The target is a phospholipid scramblase from Dinophyceae, possibly a single domain of it: MAASPKCEVRTNPVTKRLARNFDGLFPGRDLVQEPHLIVTVALQTQHRQSAMSDEMLTERQECFKVLMERMRCVKAHFDGKDQWCDFIDPATGAPFHTDSATTLVECDERYRSLGFEILELGCCRSLCNERFGQCLVMTSAFNDNNNYYYNSSCYCSCPFSCSYYKTNQQQQQQQQLLQQFLLIRR

The starting design is a 69-residue minibinder with two helices: SLQAILNQLLADYLAVQEQMKQHKEEVERMKGKGPTKEDIEEDQSIIDKFEKKLRELAKAILDTLDAMQ

Backbone model:
């Protein structure tokens, strides 16, 4: 059984300066008037996405399916809270639930403001992050953050992919935090 | 169960801590790019809200631990 791909989730509270980068992406939505959050979800791949091989394209399609399943779960979570959420279709760059004339494609320059680097490779561009380099496929979600700046495990959970989701590191961090609180109660 | 509530509160606390850390890192990166006074105030307001949320979660954790005695 192959190991499940690693995932990186980053959160970006929407400031006025960040919101300017996404004008028109969600028509009728003021990303500044109410608190919003931009969440990026990156899956580690075996193949560099600039390779353009058949193996890369096959892996890319499988990763798109994983991202879409994850985003459906995220959307359902916010629908259950009666809170707005949408996400970018990783294949097209179009908002999935919003009819928009604009897109946010994978190698869009605006991803530099969300913690990614973009490499110019002459004939193409490659999106990368610190953890995965050029070996990643990703998308982003935009949502209300009226009551929390982020408190949704559905970005970090994969109900259909694997059982390794909670790492030893995450469990160790929870135990360390618990010990800190037990000490404070003294 | 109280144990399940505690586990979720601890996970929430760590998630908010990580979000605040990521925001603070972005604020630090932006210092060299000439942020306006309004940008600086907005960035600090976001940090203040994270800190308020952490205090609320800390109280909930301590209350849950007390209830488990």
């Amino acid at each position: 059984m192959a190991a499940s791909p690693k995932c990186e989730v980053r959160t970006n509270p929407v400031t006025k300066r960040l919101a300017r980068n996404f004008d028109g992406l969600f028509p009728g939505r003021d990303l500044v008037q109410e608190p919003h959050l931009i969440v990026t979800v990156a899956l580690q791949t075996q193949h560099r996405q600039s390779a353009m091989s058949d193996e890369m394209l096959t892996e890319r399609q499988e990763c798109f399916k994983v991202l879409m399943e994850r985003m459906r779960c995220v959307k359902a979570h916010f629908d259950g809270k009666d809170q707005w959420c949408d996400f970018i279709d990783p294949a097209t760059g179009a908002p999935f639930h919003t009819d928009s004339a604009t897109t946010l494609v994978e190698c869009d320059e605006r991803y530099r403001s969300l913690g990614f680097e973009i490499l110019e490779l002459g004939c193409c561009r490659s999106l990368c992050n610190e953890r995965f380099g050029q070996c990643l496929v990703m998308t982003s979600a935009f949502n209300d953050n009226n009551n929390y700046y982020y408190n949704s495990s559905c970005y970090c959970s994969c109900p259909f992919s694997c059982s390794y989701y909670k790492t030893n590191q995450q469990q160790q961090q929870q135990q360390q935090l618990l010990q800190q609180f037990l000490l404070i109660r003294r | 169960s109280l144990q399940a509530i505690l586990n979720q509160l601890l996970a929430d606390y760590l998630a908010v801590q990580e979000q605040m850390k990521q925001h603070k890192e972005e604020v630090e990166r932006m210092k060299g790019k000439g942020p306006t006074k309004e940008d600086i105030e907005e960035d600090q307001s976001i940090i203040d809200k994270f800190e308020k949320k952490l205090r609320e979660l800390a109280k909930a954790i301590l209350d849950t631990l007390d209830a488990m005695q």

Binder L10, Y13, L14, A58, I61, L62 and L65 gather around the target helix bearing L177, L178 and F181. At a second patch, binder Q19, Q22, E42, D43, I46 and F50 meet the target strand and loop spanning R10 to R17. All structures and effects described here are computed predictions, with no experimental testing behind them.

## Design 1: E26Y

Binder E26, in helix 1, only grazes target S113. With tyrosine here, predicted affinity increases, and this becomes the baseline. Y26 hydrogen-bonds to target T15 and rests against L18, while binder R29 gains a hydrogen bond to the target S113 backbone. The ring probably fills unused space, outweighing a lost salt bridge between binder D43 and target R17.

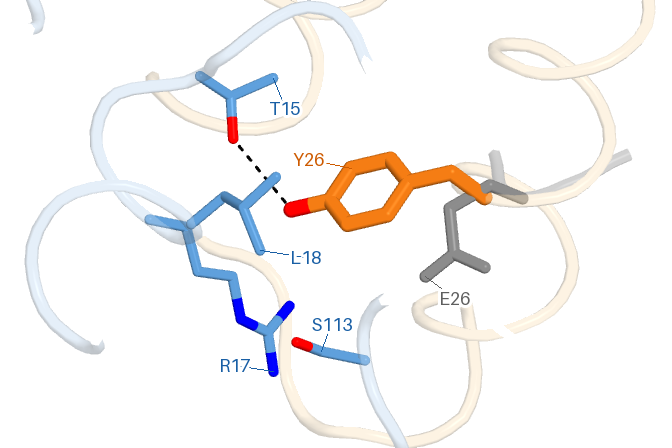
E26Y near target T15, R17, L18 and S113, with the old side chain gray, the new one orange and target residues blue. The close-ups each come from a single predicted structure, whose polar contacts are dashed; the text counts only contacts that most of the models share.

## Design 2: Y26L

Leucine replaces the tyrosine touching target T15 and L18. The modelled interaction gets weaker, so Y26 stays. L26 meets target L114 instead, and binder R29 loses its backbone hydrogen bond. Hydrophobicity alone seems a poor substitute for the ring's reach and shape.

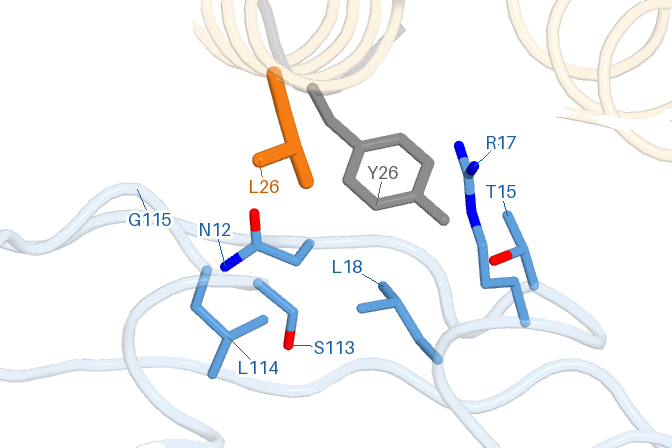
Y26L among target N12, T15, R17, L18, S113 and L114.

## Design 3: A15I/E42Q/F50P

Binder A15 has no consistent contact, E42 meets target T15 and K16, and F50 lies against target P13 and Y148. The combination is predicted to weaken binding and is dropped. I15 brushes the target, Q42 keeps its hydrogen bond to the K16 backbone, and P50 loses contact. Helix-breaking proline is the likeliest culprit, though its effect is not isolated.

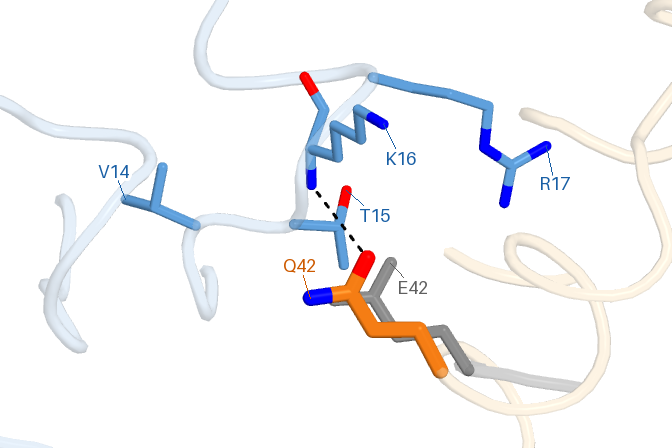
E42Q beside target V14, T15, K16 and R17.

## Design 4: I61V

Binder I61, in helix 2, sits against target F181. Valine is predicted to be tolerated, without a gain, and the baseline stands. V61 still reaches F181, as binder L10 now does too, so the missing methyl group appears dispensable.

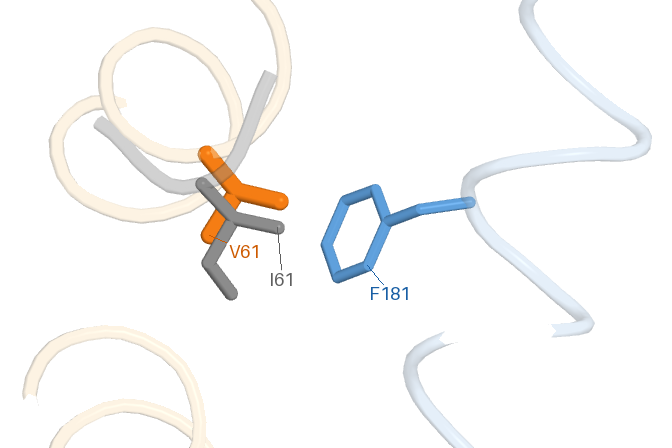
I61V beside target F181.

## Design 5: H23F

Binder H23, in helix 1, touches target P13. Phenylalanine is predicted to strengthen binding and is carried forward. F23 covers both P13 and T15, and neighbouring Y26 gains contacts with target N12, S113 and R17. A nonpolar ring probably suits the proline and threonine surfaces better than histidine does.

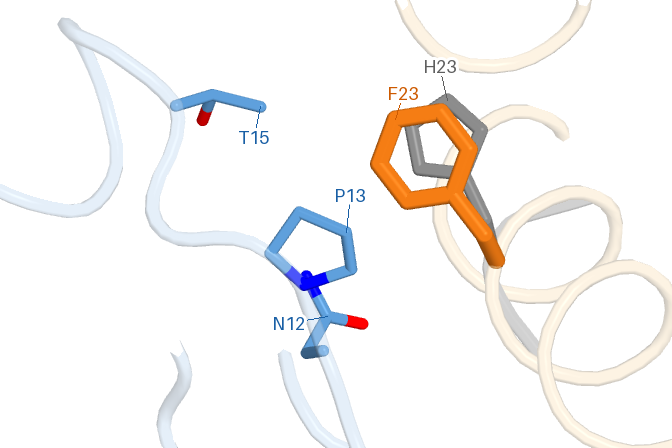
H23F next to target N12, P13 and T15.

## Design 6: Q19L

Binder Q19 touches target T11, Y149 and Y150, hydrogen-bonding to the Y150 backbone. Predicted affinity decreases with leucine, and Q19 is retained. L19 touches T11 and Y148 but cannot make the hydrogen bond, which suggests that this spot needs a polar group.

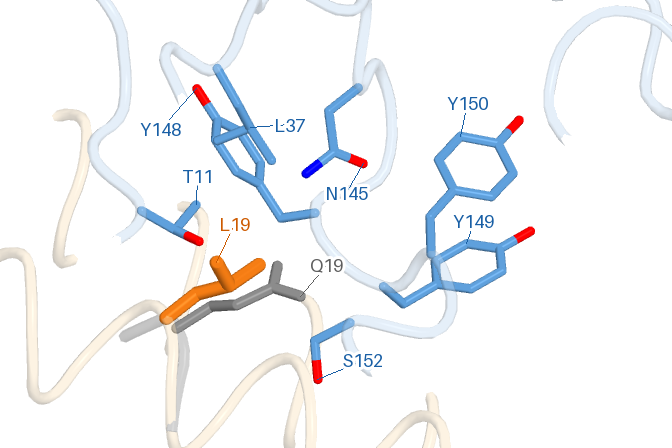
Q19L near target T11, Y148, Y149 and Y150.

## Design 7: E42Q

Binder E42 lies against target T15 and K16 and hydrogen-bonds to the K16 backbone. Glutamine alone leaves the modelled interaction essentially unchanged and is not adopted. Q42 preserves the hydrogen bond and the T15 contact, so the negative charge seems unnecessary. This also points to the other mutations as the trouble in design 3.

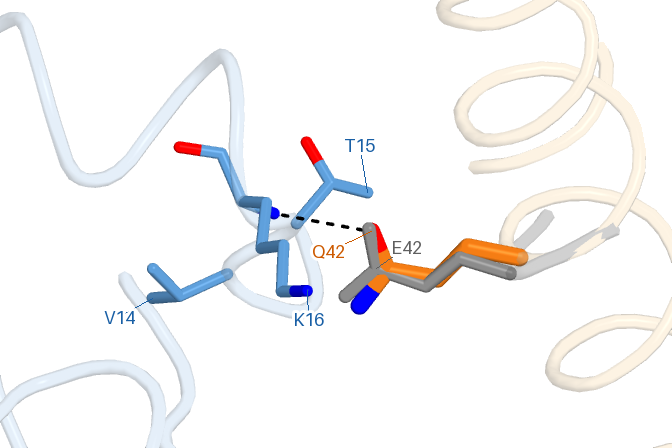
E42Q alongside target V14, T15 and K16.

## Design 8: E42W

Tryptophan now replaces the same glutamate at target T15 and K16. This is predicted to be severely damaging, and E42 stays. W42 touches target K16 and V32, but the backbone hydrogen bond disappears, and binder Y26 and R29 both lose contacts with target S113. The bulk may unsettle the whole patch.

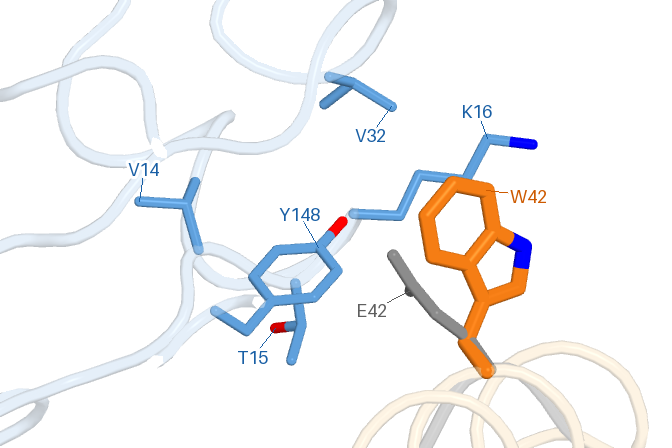
W42, from E42W, near target T15, K16 and V32.

## Design 9: Y26F/A58F/L62Y

Binder Y26 hydrogen-bonds to target T15 and R17, while A58 and L62 touch target F181, with L62 also reaching R185. Predicted affinity holds roughly level, leaving the baseline in place. F26 lacks the hydrogen bonds but lies against target N12, L18 and S113. F58 adds target I184, and Y62 touches only R185. The ring at 26 may matter more than its hydroxyl, although gains and losses could be cancelling.

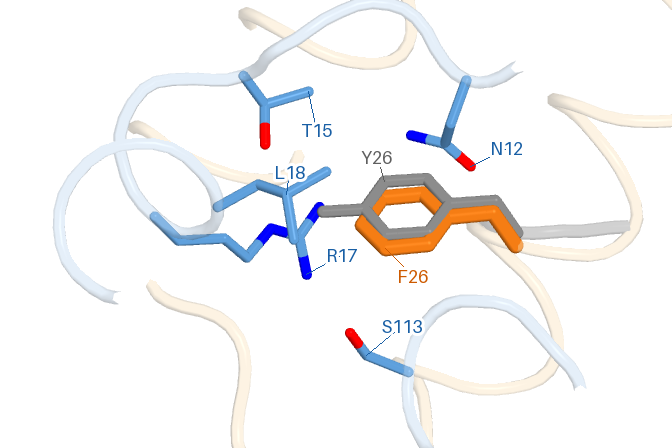
Y26F among target N12, T15, R17, L18 and S113.

## Design 10: D39I

Binder D39, in helix 2, rests against target R17. With isoleucine the modelled interaction gets much weaker, and the mutation is discarded. I39 still touches R17, but binder Y26 and R29 lose hydrogen bonds to target T15 and S113. Removing a negative charge beside arginine may contribute, though the local contacts do not explain so large a drop.

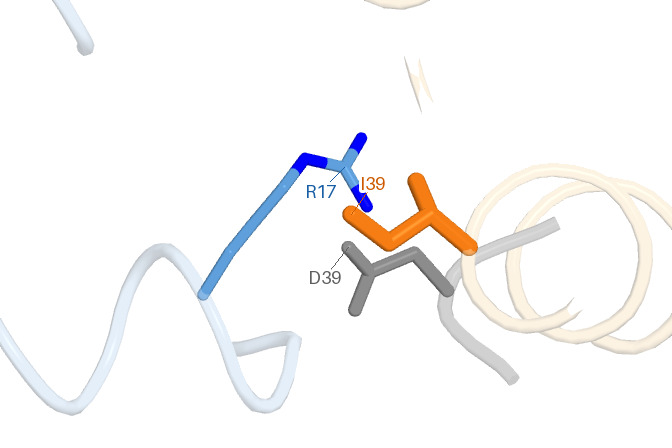
D39I beside target R17.

## Design 11: A11S/Q19N/F50Y

Binder A11 skims target Q174, Q19 hydrogen-bonds to the target Y150 backbone, and F50 touches target P13 and Y148. Together the mutations are predicted to be advantageous, and all enter the baseline. S11 hydrogen-bonds to target N151 and S153, N19 keeps the Y150 bond, and Y50 adds one to the Y148 backbone. Binder D12 also bonds to N151. Better polar pairing with this loop is the likely reason, but no single mutation can be credited.

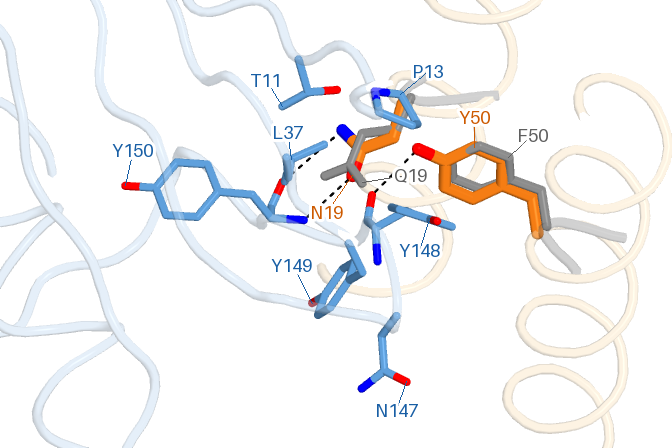
Q19N and F50Y near target T11, P13, Y148, Y149 and Y150.

## Design 12: L6Y/R29A/L65P

Binder L6 grazes target L178, and L65 sits against L178 and L182. Binder R29 hydrogen-bonds to the target S113 backbone and touches L114 and G115, close to the like-charged R10. Predicted affinity decreases sharply, so none is kept. Y6 reaches target L178 and R185, but A29 loses contact and P65 only brushes R185. Losing the arginine's grip, disrupting helix 2 with proline, or both could be responsible.

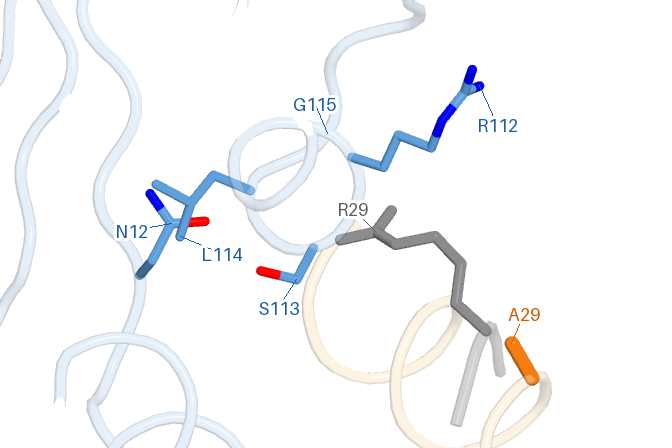
R29A near target N12, R112, S113, L114 and G115.

## Design 13: Y13H/P35Q/E42N

Binder Y13 lies against target L177 and F181, loop residue P35 skims target R17, and E42 meets target T15 and K16. The set is predicted to weaken binding and is put aside. H13 and Q35 keep the same partners, while N42 retains the K16 backbone bond but loses T15. These modest changes leave the cause unclear.

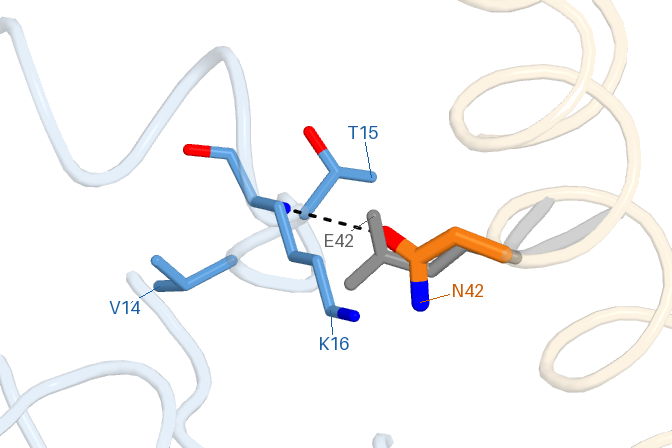
E42N beside target V14, T15 and K16.

## Design 14: L62Y

Binder L62 touches target F181 in the current baseline. Tyrosine alone is predicted to be tolerated, with no advantage, so leucine stays. Y62 keeps F181 and adds target R185, suggesting spare room that is of little value to fill.

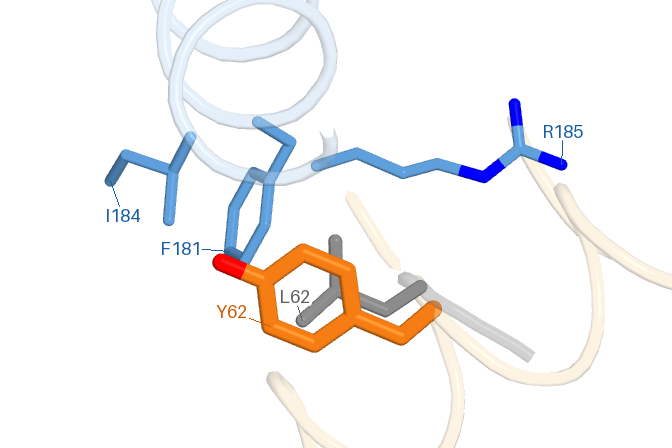
L62Y near target F181, I184 and R185.

## Design 15: D12E

Binder D12, in helix 1, hydrogen-bonds to target Y149 and N151. The modelled interaction is about as strong with glutamate, and the baseline is unchanged. E12 only brushes those residues, so these hydrogen bonds probably contribute little overall.

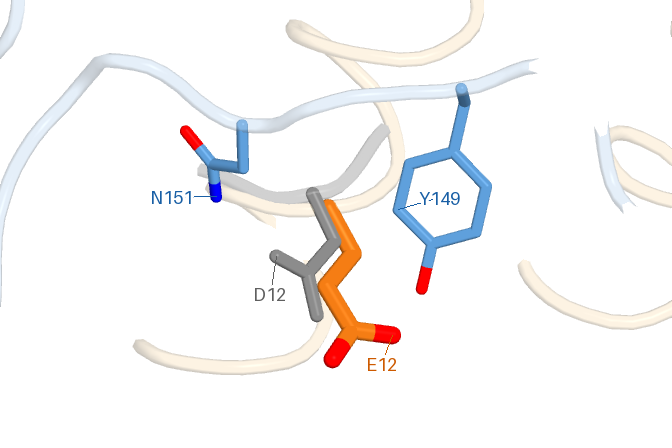
D12E beside target Y149 and N151.

## Design 16: L62I

Isoleucine replaces the binder leucine against target F181. Predicted affinity hardly moves, and L62 remains. I62 makes the same contact, consistent with a position that accepts varied hydrophobic shapes.

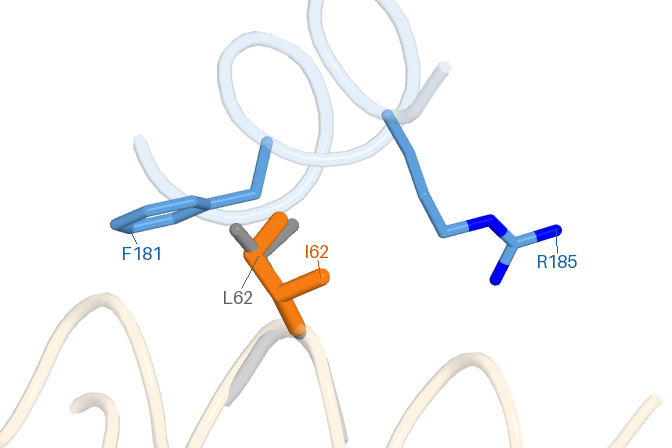
L62I near target F181 and R185.

## What the predictions favor

The best overall is design 11, carrying A11S/Q19N/H23F/E26Y/F50Y: SLQAILNQLLSDYLAVQENMKQFKEYVERMKGKGPTKEDIEEDQSIIDKYEKKLRELAKAILDTLDAMQ

Its predicted binding is much stronger than that of the starting design, and its interface is modelled with confidence.

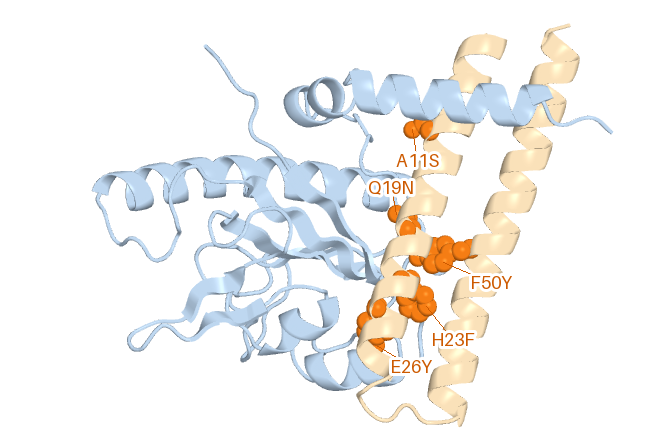
The final complex, with the target pale blue, the binder pale orange and side chains that differ from the start as orange spheres.

The predictions favor aromatic rings at binder positions 23 and 26, covering target P13, T15 and their neighbours. Around them, they favor aspartate at 39 beside target R17, and glutamate or glutamine at 42 to bond with the K16 backbone. Arginine at 29 appears useful, though it is only changed in combination.

Along the target loop from Y148 to S153, the models prefer hydrogen-bonding side chains: an amide at binder 19 and, on joint evidence, serine at 11 and tyrosine at 50. Against target L177, L178, F181 and L182, binder 10, 13, 14, 58, 61, 62 and 65 supply a hydrophobic face, where the substitutions tried at 61 and 62 make little difference.

The predictions disfavor leucine at binder 19 or 26, isoleucine at 39 and tryptophan at 42. Proline within helix 2 also looks risky, although both examples come with other mutations.